A single phenylalanine is the only aromatic side chain the target brings to this site. It sits on a helix among isoleucine, valine, methionine and leucine, and beside this greasy surface runs a loop rich in glycine, serine and proline, with a lysine at one end. The target is a STAS/SEC14 domain-containing protein from an Anaerolineae bacterium, and the binder is a 65-residue miniprotein that meets it with two helices. Structures and changes in binding alike are what a computer model expects; nothing here is measured, and real binding may differ.

Target sequence: MPMITEWADEERSIIVTTSEGAWTWNEYHHALEEVIQMAETVDHRVDLINVALMNAKSPPGSGMPHYQRAMKSLPANISMMVMANRSILVKAIFNVFGKLRGSSAGNALKMAAARSMQEAFEIIQKDRQKEPFTKISPDPAT
Starting binder, the first template: SEYEELYKEAKRILEKAKELDIEEEKEEVDDGDEDSREEYVRHKTSIYNDFLYDLKEYLLEEASQ

Predicted structure:
């Protein structure tokens, strides 16, 4: 299976999707459906790591409609998505798009790029120090 | 225009990133497997070109709104 999705921790707070080999957009969207179902099983903050193994190859052609569809589908309790990829080019692409997206529209989902899964965990832990590990607060009265 | 300057800067950054990416892989696969190296270069070039096409359309759409 080119994409495997699993919890990275016993507290079910980090979901990792690992891609290996030549994957397709259909496989990407099936993995995304699994992420959504998993995030819906808890009522606290969840963060997502997408990690690509060295032999992972994305499909050719325009991916932006697929990426935009995925962003609209994520549950509200997913706060951060980190893309972990060794590719200098892929990370640069992610960073360029992230900056342009952030400057043109507000969004609740935080996006970051990392070279490794270990760095991705560090980015998430750093962000969690700024936001509590509790469920997205309801609109509190007072 | 401002969008043309953003596109040109992004293209320069990504072209350099592509070159560095390809060079790093050459160093990791230094046993002379030319077929694998050519496939890697072709794949990265495709990713680079596809994103630039998407970026240009994205910036044009943003300018029209």

In the first template, helix 1 of the binder lays Leu14, Ala17 and Leu20 on the target's greasy surface, while its Asp21, Glu24 and Glu28 meet target Ser87, Arg115 and Arg86. Helix 2 sets Phe51 against target Phe97 and its neighbors, and runs His43, Asp50 and Asp54 along the loop. Each mutant below carries several changes to the template, and replaces it only if predicted to bind better.

Which direction does predicted binding move with alanine 17 to glutamine, aspartate 21 to glutamate, isoleucine 47 to leucine and leucine 59 to isoleucine? Sharply downward, so the template stays. In the template, Ala17 packs against target Ile88 and Leu89, and Asp21 hydrogen-bonds to Ser87 and to the backbone of Ile88 and Leu89. Ile47, on helix 2, also covers Leu89, while Leu59 only grazes Leu100. The model settles on no reliable pose for the mutant, so its new contacts cannot be read. Glutamine's polar bulk may suit the greasy patch under position 17 poorly, but the four changes cannot be separated.

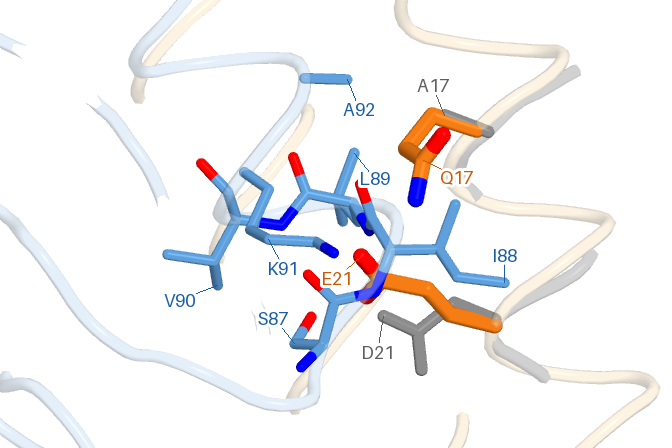
Alanine 17 to glutamine and aspartate 21 to glutamate, laid onto the earlier design's pose, near target Ser87, Ile88 and Leu89; old side chains are gray, new ones orange and target residues blue. Only one of the repeated predictions is pictured each time, with dashes for its possible hydrogen bonds; a bond that most other predictions lack is treated as absent in the text.

Does predicted binding survive leucine 20 to alanine plus phenylalanine 51 to leucine intact? No, it weakens greatly, and the template stands. On helix 1, Ala20 still touches target Ile88. On helix 2, Leu51 keeps Ile93 but gives up Val96 and Phe97, turning to Ser62 and Met64 instead. Binder Lys44 also loses its packing on Leu89. Leucine is smaller than phenylalanine and has no aromatic ring, which may leave the greasy surface less well covered.

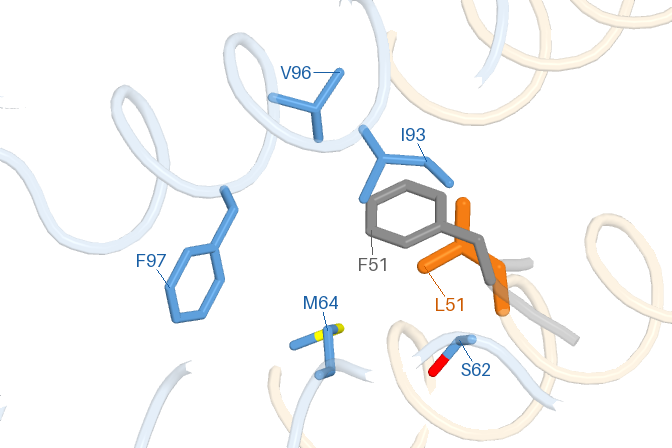
Phenylalanine 51 to leucine, with target Ser62, Met64, Ile93, Val96 and Phe97.

Relative to the template, is the mutant with alanine 10 to phenylalanine and histidine 43 to leucine predicted to be a tighter or a looser binder? Neither; its predicted affinity is about the same, and the template is kept. Ala10, on helix 1, merely brushes target Val96, whereas Phe10 packs on both Val96 and Leu100. Binder Tyr58 also gains contact with Leu100. On helix 2, His43 covers Lys57, while Leu43 moves to Pro60. The contacts do not show why the added greasy surface brings no net gain.

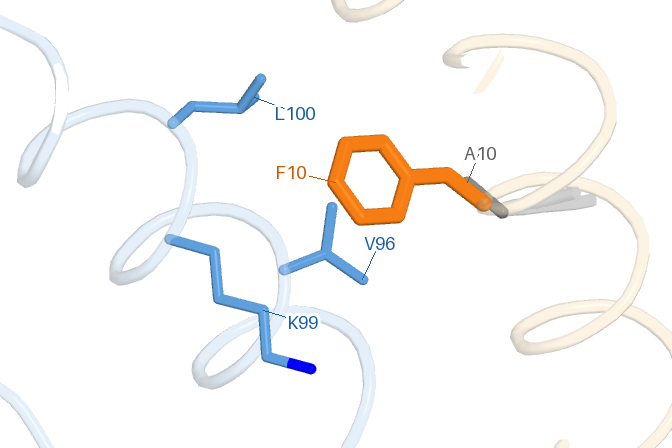
Alanine 10 to phenylalanine, with target Val96, Lys99 and Leu100.

Which direction does predicted binding move with histidine 43 to glutamate and aspartate 50 to leucine? Nowhere to speak of; it stays about flat, and neither change is kept. Glu43 finds no steady partner, despite the positive charge of target Lys57 that His43 covers. Leu50 still packs on Gly61 but loses aspartate's hydrogen bond to that glycine's backbone. Elsewhere, binder Glu24 gains Ile88 and Phe51 gains Ser62, while Ala17 lets go of Ile88. The new contacts may offset the lost ones.

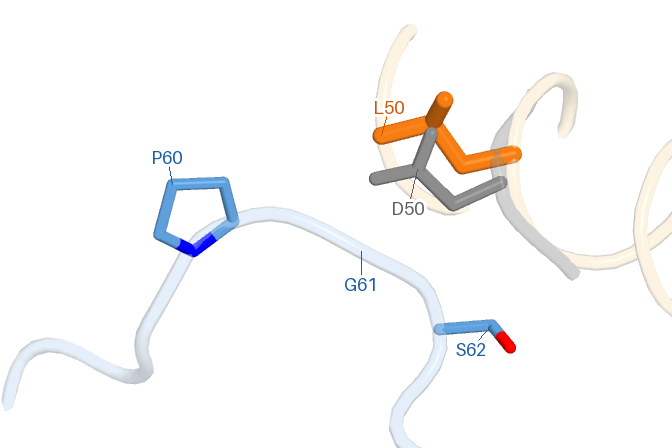
Aspartate 50 to leucine, with target Pro60, Gly61 and Ser62.

Does predicted binding survive alanine 17 to proline together with aspartate 50 to glutamate intact? No, it weakens greatly, and the template remains. The changes fall at Ala17, which packs on target Ile88 and Leu89, and at Asp50, which packs on Gly61 and hydrogen-bonds to its backbone. The mutant has no trustworthy modelled pose, so what replaces these contacts is unknown. Proline generally fits badly inside a helix, a likely part of the trouble, though glutamate may contribute too.

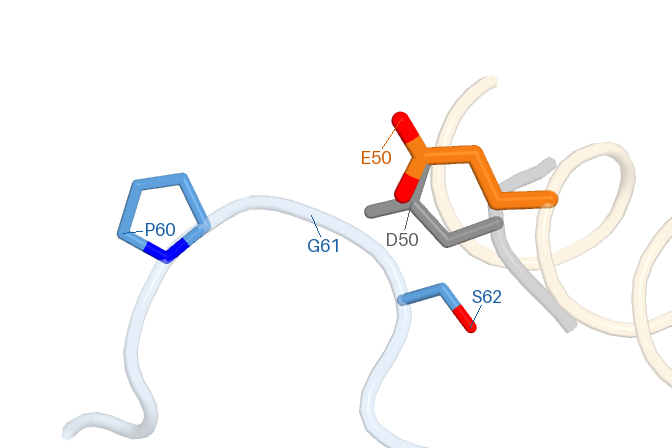
Aspartate 50 to glutamate, with target Pro60, Gly61 and Ser62.

Relative to the template, is the mutant with histidine 43 to tyrosine and serine 46 to arginine predicted to be tighter or looser? Tighter. Tyr43 keeps the packing on target Lys57 and adds hydrogen bonds to the side chain and backbone of Ser58. Ser46 has no steady contact, but Arg46 hydrogen-bonds to the backbone of Ser58 and Pro59 and packs on Pro60. Binder Asp54 also gains hydrogen bonds to the backbone of Gly63 and Met64. Larger side chains that can hydrogen-bond probably suit this polar loop, though the two changes share the credit. Both are carried forward in the new template.

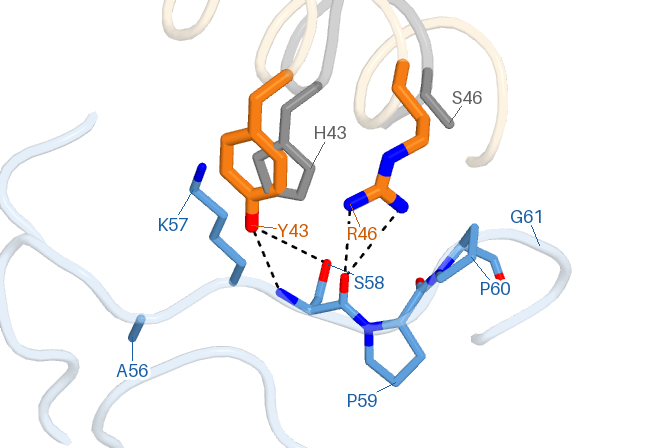
Histidine 43 to tyrosine and serine 46 to arginine, with target residues from Ala56 to Gly61.

Which direction does predicted binding move with alanine 10 to leucine, tyrosine 43 to glutamate, arginine 46 to lysine and aspartate 50 to glutamate? Downward, so all four are dropped. Leu10 does gain packing on target Val96. Against that, Glu43 and Lys46 hold nothing steadily on the loop, and Glu50 only skims Pro60 and Gly61. Binder Phe51 also loses Phe97, and Leu55 loses Leu100. The lost hold on the loop probably outweighs the one gain.

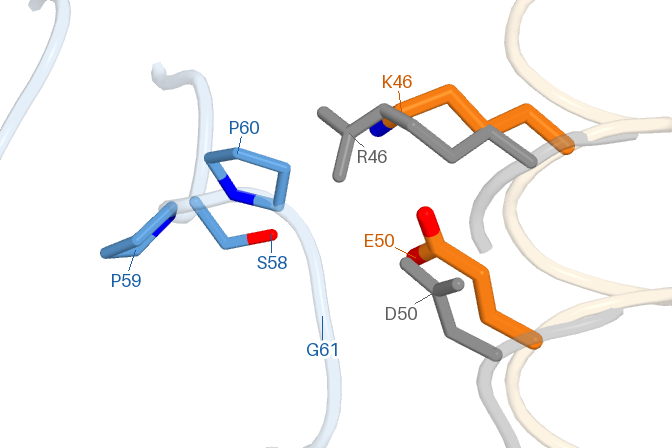
Arginine 46 to lysine and aspartate 50 to glutamate, with target Ser58, Pro59, Pro60 and Gly61.

Does predicted binding survive glutamate 24 to arginine, glutamate 28 to serine, arginine 46 to proline and phenylalanine 51 to tyrosine intact? No, it weakens greatly, and the template holds. In the template, Glu24 and Glu28 on helix 1 form salt bridges with target Arg115 and Arg86. Arg46 grips the loop, and Phe51 covers Met64, Ile93, Val96 and Phe97. The mutant's pose is too uncertain to show what follows. An arginine at position 24 would place like charge near Arg115, one plausible cause among four changes.

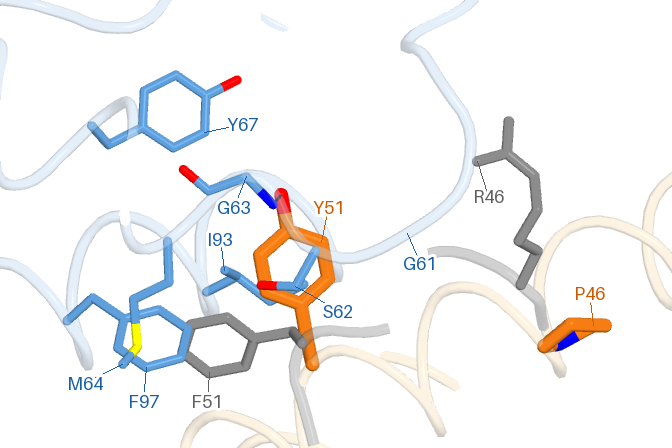
Arginine 46 to proline and phenylalanine 51 to tyrosine, with target Gly61, Ser62, Gly63, Met64, Tyr67, Ile93 and Phe97.

Relative to the template, is the mutant with leucine 20 to lysine and isoleucine 47 to leucine predicted to be tighter or looser? Neither; predicted affinity is about equal, and the template is unchanged. Lys20 still packs on target Ile88, as Leu20 does. Leu47 skims Ser58, Leu89 and Ile93 just as Ile47 does, with Val90 added. Lysine's long hydrocarbon stretch may stand in for leucine here.

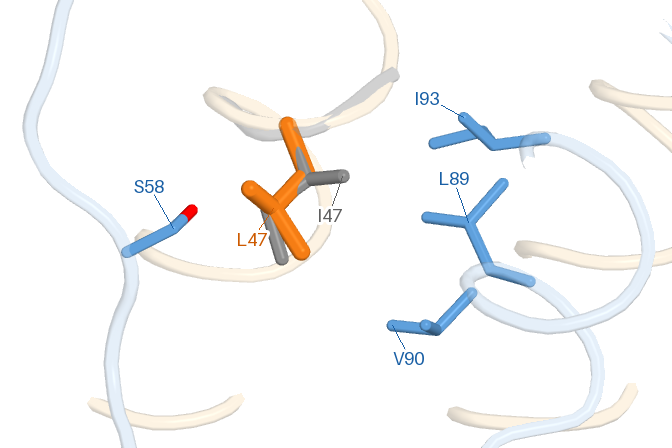
Isoleucine 47 to leucine, with target Ser58, Leu89, Val90 and Ile93.

Which direction does predicted binding move with leucine 14 to isoleucine, lysine 18 to glutamine, glutamate 24 to aspartate and tyrosine 43 to histidine? Sharply downward, and none is kept. Ile14 holds the same target residues as Leu14 (Ala92, Ile93 and Val96), and Gln18 still packs on Leu89. Asp24 stays on Ile88 but loses the salt bridge with Arg115, and His43 keeps Lys57 but not the hydrogen bonds to Ser58. Binder Ala17, Phe51 and Leu55 also lose Leu89, Phe97 and Leu100, respectively. Aspartate is shorter than glutamate, so it may fall short of Arg115.

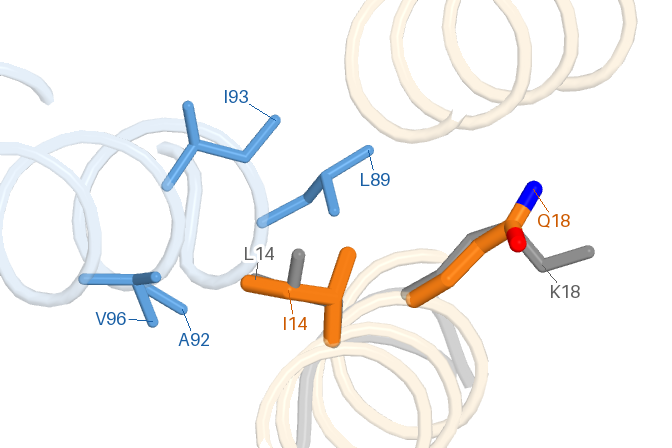
Leucine 14 to isoleucine and lysine 18 to glutamine, with target Leu89, Ala92, Ile93 and Val96.

Does predicted binding survive glutamate 39 to methionine and aspartate 54 to glutamine intact? No, it weakens greatly, and the template stays. Both positions lie on helix 2. Met39 loses the salt bridge with target Lys57, as expected of a side chain without charge. Gln54 still packs on Ser62 and Met64 but drops aspartate's hydrogen bonds to Ser62 and to the backbone of Gly63 and Met64. Binder Tyr43 also loses its bond to the Ser58 side chain. The damage cannot be divided between the two changes.

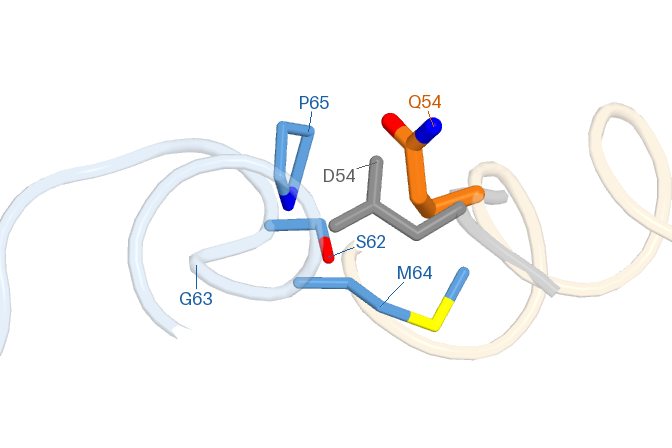
Aspartate 54 to glutamine, with target Ser62, Gly63, Met64 and Pro65.

Relative to the template, is the mutant with arginine 37 to phenylalanine and tyrosine 43 to glutamine predicted to be tighter or looser? Looser, so the template is retained. Position 37, on helix 2, has no steady target contact before or after. Gln43 only skims target Ala56 and Lys57, where Tyr43 packs on Lys57 and hydrogen-bonds to Ser58. The loss of the aromatic ring is a likely reason, although an indirect effect of Phe37 is not excluded.

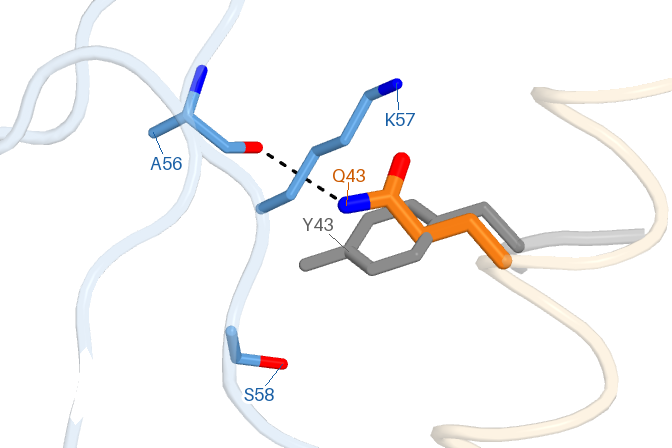
Tyrosine 43 to glutamine, with target Ala56, Lys57 and Ser58.

Which direction does predicted binding move with leucine 14 to isoleucine, lysine 18 to tyrosine, glutamate 39 to aspartate and tyrosine 43 to tryptophan? Downward, and the template is kept. Ile14 and Tyr18 preserve the contacts of the residues they replace. Trp43 packs on target Lys57 and Ser58 and keeps a hydrogen bond to the Ser58 backbone, but not the one to its side chain. Asp39 merely brushes Lys57, perhaps because it is shorter than glutamate. Elsewhere, binder Ala17 and Lys44 come off Leu89, and Glu24 loses Arg115.

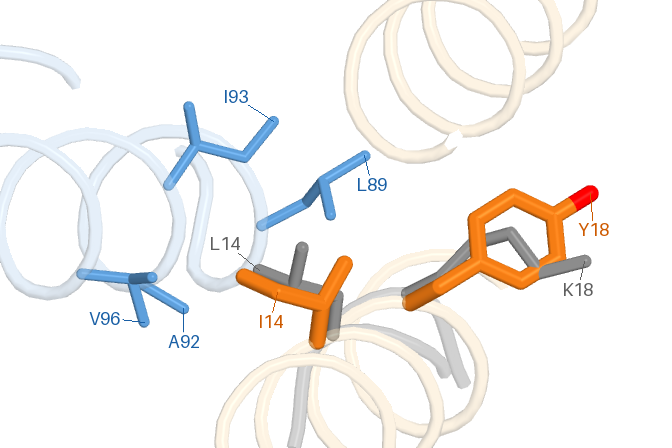
Leucine 14 to isoleucine and lysine 18 to tyrosine, with target Leu89, Ala92, Ile93 and Val96.

Does predicted binding survive aspartate 21 to tyrosine, glutamate 24 to arginine, phenylalanine 51 to isoleucine and leucine 55 to asparagine intact? No, it weakens greatly, and the template stands. Asp21 bonds to target Ser87 and the neighboring backbone, Glu24 pairs with Arg115, Phe51 covers the greasy helix, and Leu55 packs on Leu100. The model offers no dependable pose for the mutant. Swapping compact, charged aspartate for bulky, neutral tyrosine may be one cause, but any of the four could matter.

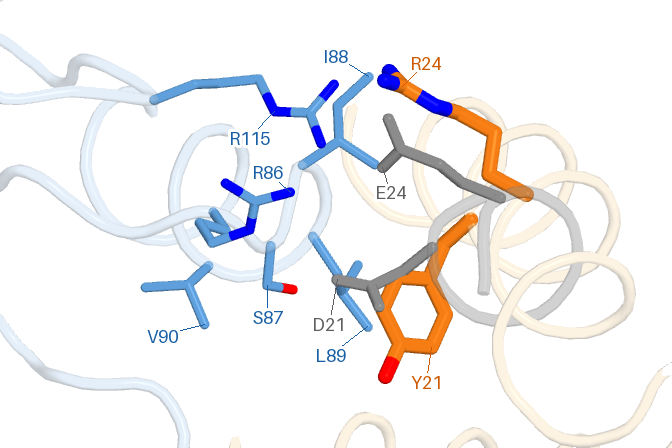
Aspartate 21 to tyrosine and glutamate 24 to arginine, with target Arg86, Ser87, Ile88, Leu89, Val90 and Arg115.

Relative to the template, is the mutant with alanine 10 to valine, lysine 18 to leucine, lysine 44 to phenylalanine and tyrosine 48 to arginine predicted to be tighter or looser? Tighter. Val10 now packs on target Val96, and Arg48 packs on Leu89, which Tyr48 only brushes. Phe44 gives up lysine's hydrogen bond to Ser87 but covers Ser87, Leu89 and Val90. Leu18 touches Leu89 less than Lys18 does. Binder Leu14 trades Val96 for Leu89, Asp21 leaves Leu89, and Phe51 leaves Phe97. Phenylalanine's greasy ring probably suits Leu89 and Val90, but the gain belongs to the group. All four changes join the template.

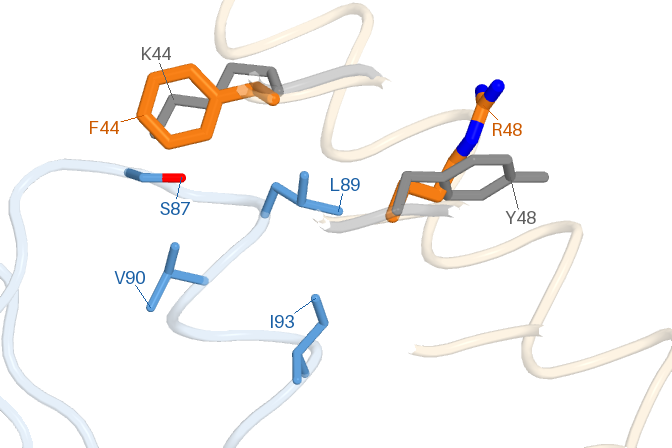
Lysine 44 to phenylalanine and tyrosine 48 to arginine, with target Ser87, Leu89, Val90 and Ile93.

Which direction does predicted binding move with alanine 17 to leucine and tyrosine 43 to glycine? Sharply downward, so neither is kept. Leu17 holds target Ile88 but loses Leu89, and Gly43 has no steady contact at all. Binder Ile47 gains Val90, yet Val10, Leu14 and Leu20 lose Val96, Ala92 and Ile88. Leucine's extra bulk may crowd helix 1, while glycine has no side chain with which to hold the loop.

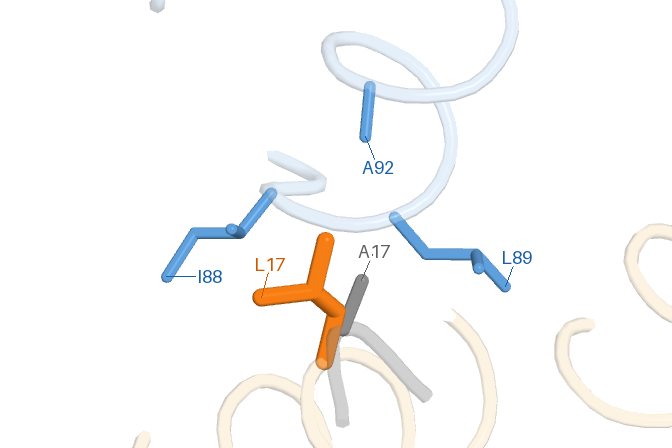
Alanine 17 to leucine, with target Ile88, Leu89 and Ala92.

Does predicted binding survive isoleucine 13 to valine, tyrosine 43 to alanine, isoleucine 47 to valine and aspartate 54 to threonine intact? No, it weakens greatly, and the template is unchanged. Val13 loses a faint touch on target Ala92, while Val47 still packs on Leu89. Ala43 keeps nothing steady, having neither ring nor hydroxyl. Thr54 retains the hydrogen bond to Ser62 and the packing on Met64, but not the bonds to the backbone of Gly63 and Met64. Binder Phe44 also loses Val90.

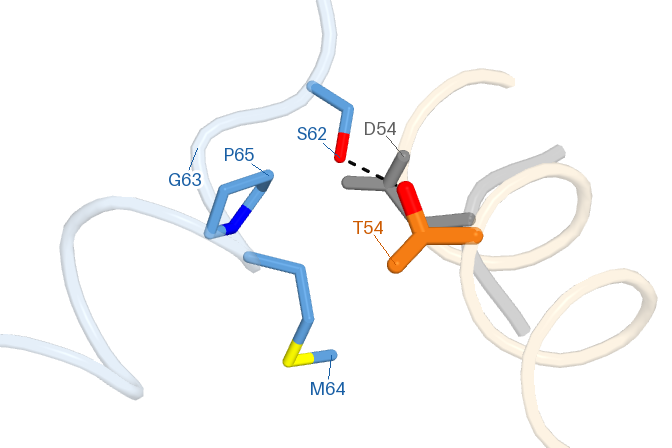
Aspartate 54 to threonine, with target Ser62, Gly63, Met64 and Pro65.

The overall best is therefore the current template, which differs from the start by Val10, Leu18, Tyr43, Phe44, Arg46 and Arg48. It is predicted to bind far better than the starting design.

Final binder: SEYEELYKEVKRILEKALELDIEEEKEEVDDGDEDSREEYVRYFTRIRNDFLYDLKEYLLEEASQ

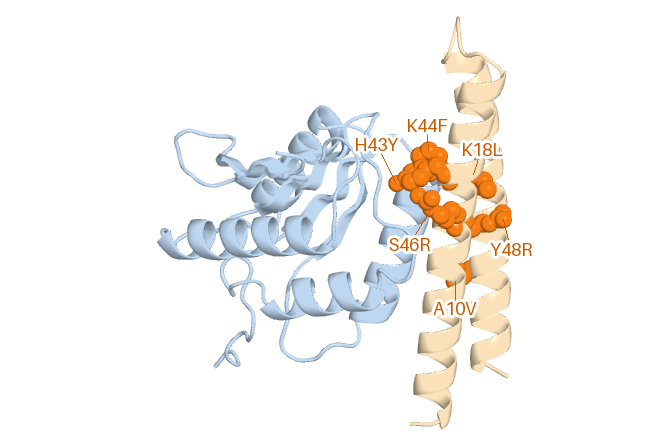
The whole final complex, target pale blue and binder pale orange, with the side chains that differ from the start as orange spheres.

What does this target want from a binder? On helix 1, the predictions favor a small residue at position 17, against target Ile88 and Leu89; mutants with glutamine, proline or leucine there all fall far. They also favor keeping Asp21 by Ser87, and Glu24 and Glu28 facing Arg115 and Arg86. Position 20 looks more forgiving, since lysine is tolerated.

On helix 2, they favor Tyr43 at Lys57 and Ser58: every mutant that replaces this tyrosine is predicted to be weaker, even with tryptophan, though always alongside other changes. Arg46 accompanies it on the loop, and Glu39 pairs with Lys57. Asp54 appears to matter for its hydrogen bonds, as the glutamine and threonine mutants both drop far. Asp50 is less clear, because leucine is tolerated in one mutant while both glutamate mutants weaken. For the greasy surface, the predictions favor phenylalanine at 51 and 44 and leucine at 55, with a modest greasy residue such as valine at 10.

The things to avoid are bulk at position 17, positive charge facing the target's arginines, and short or featureless side chains where the loop needs to be held. Because changes always came in groups, each of these lessons is a lead to test alone.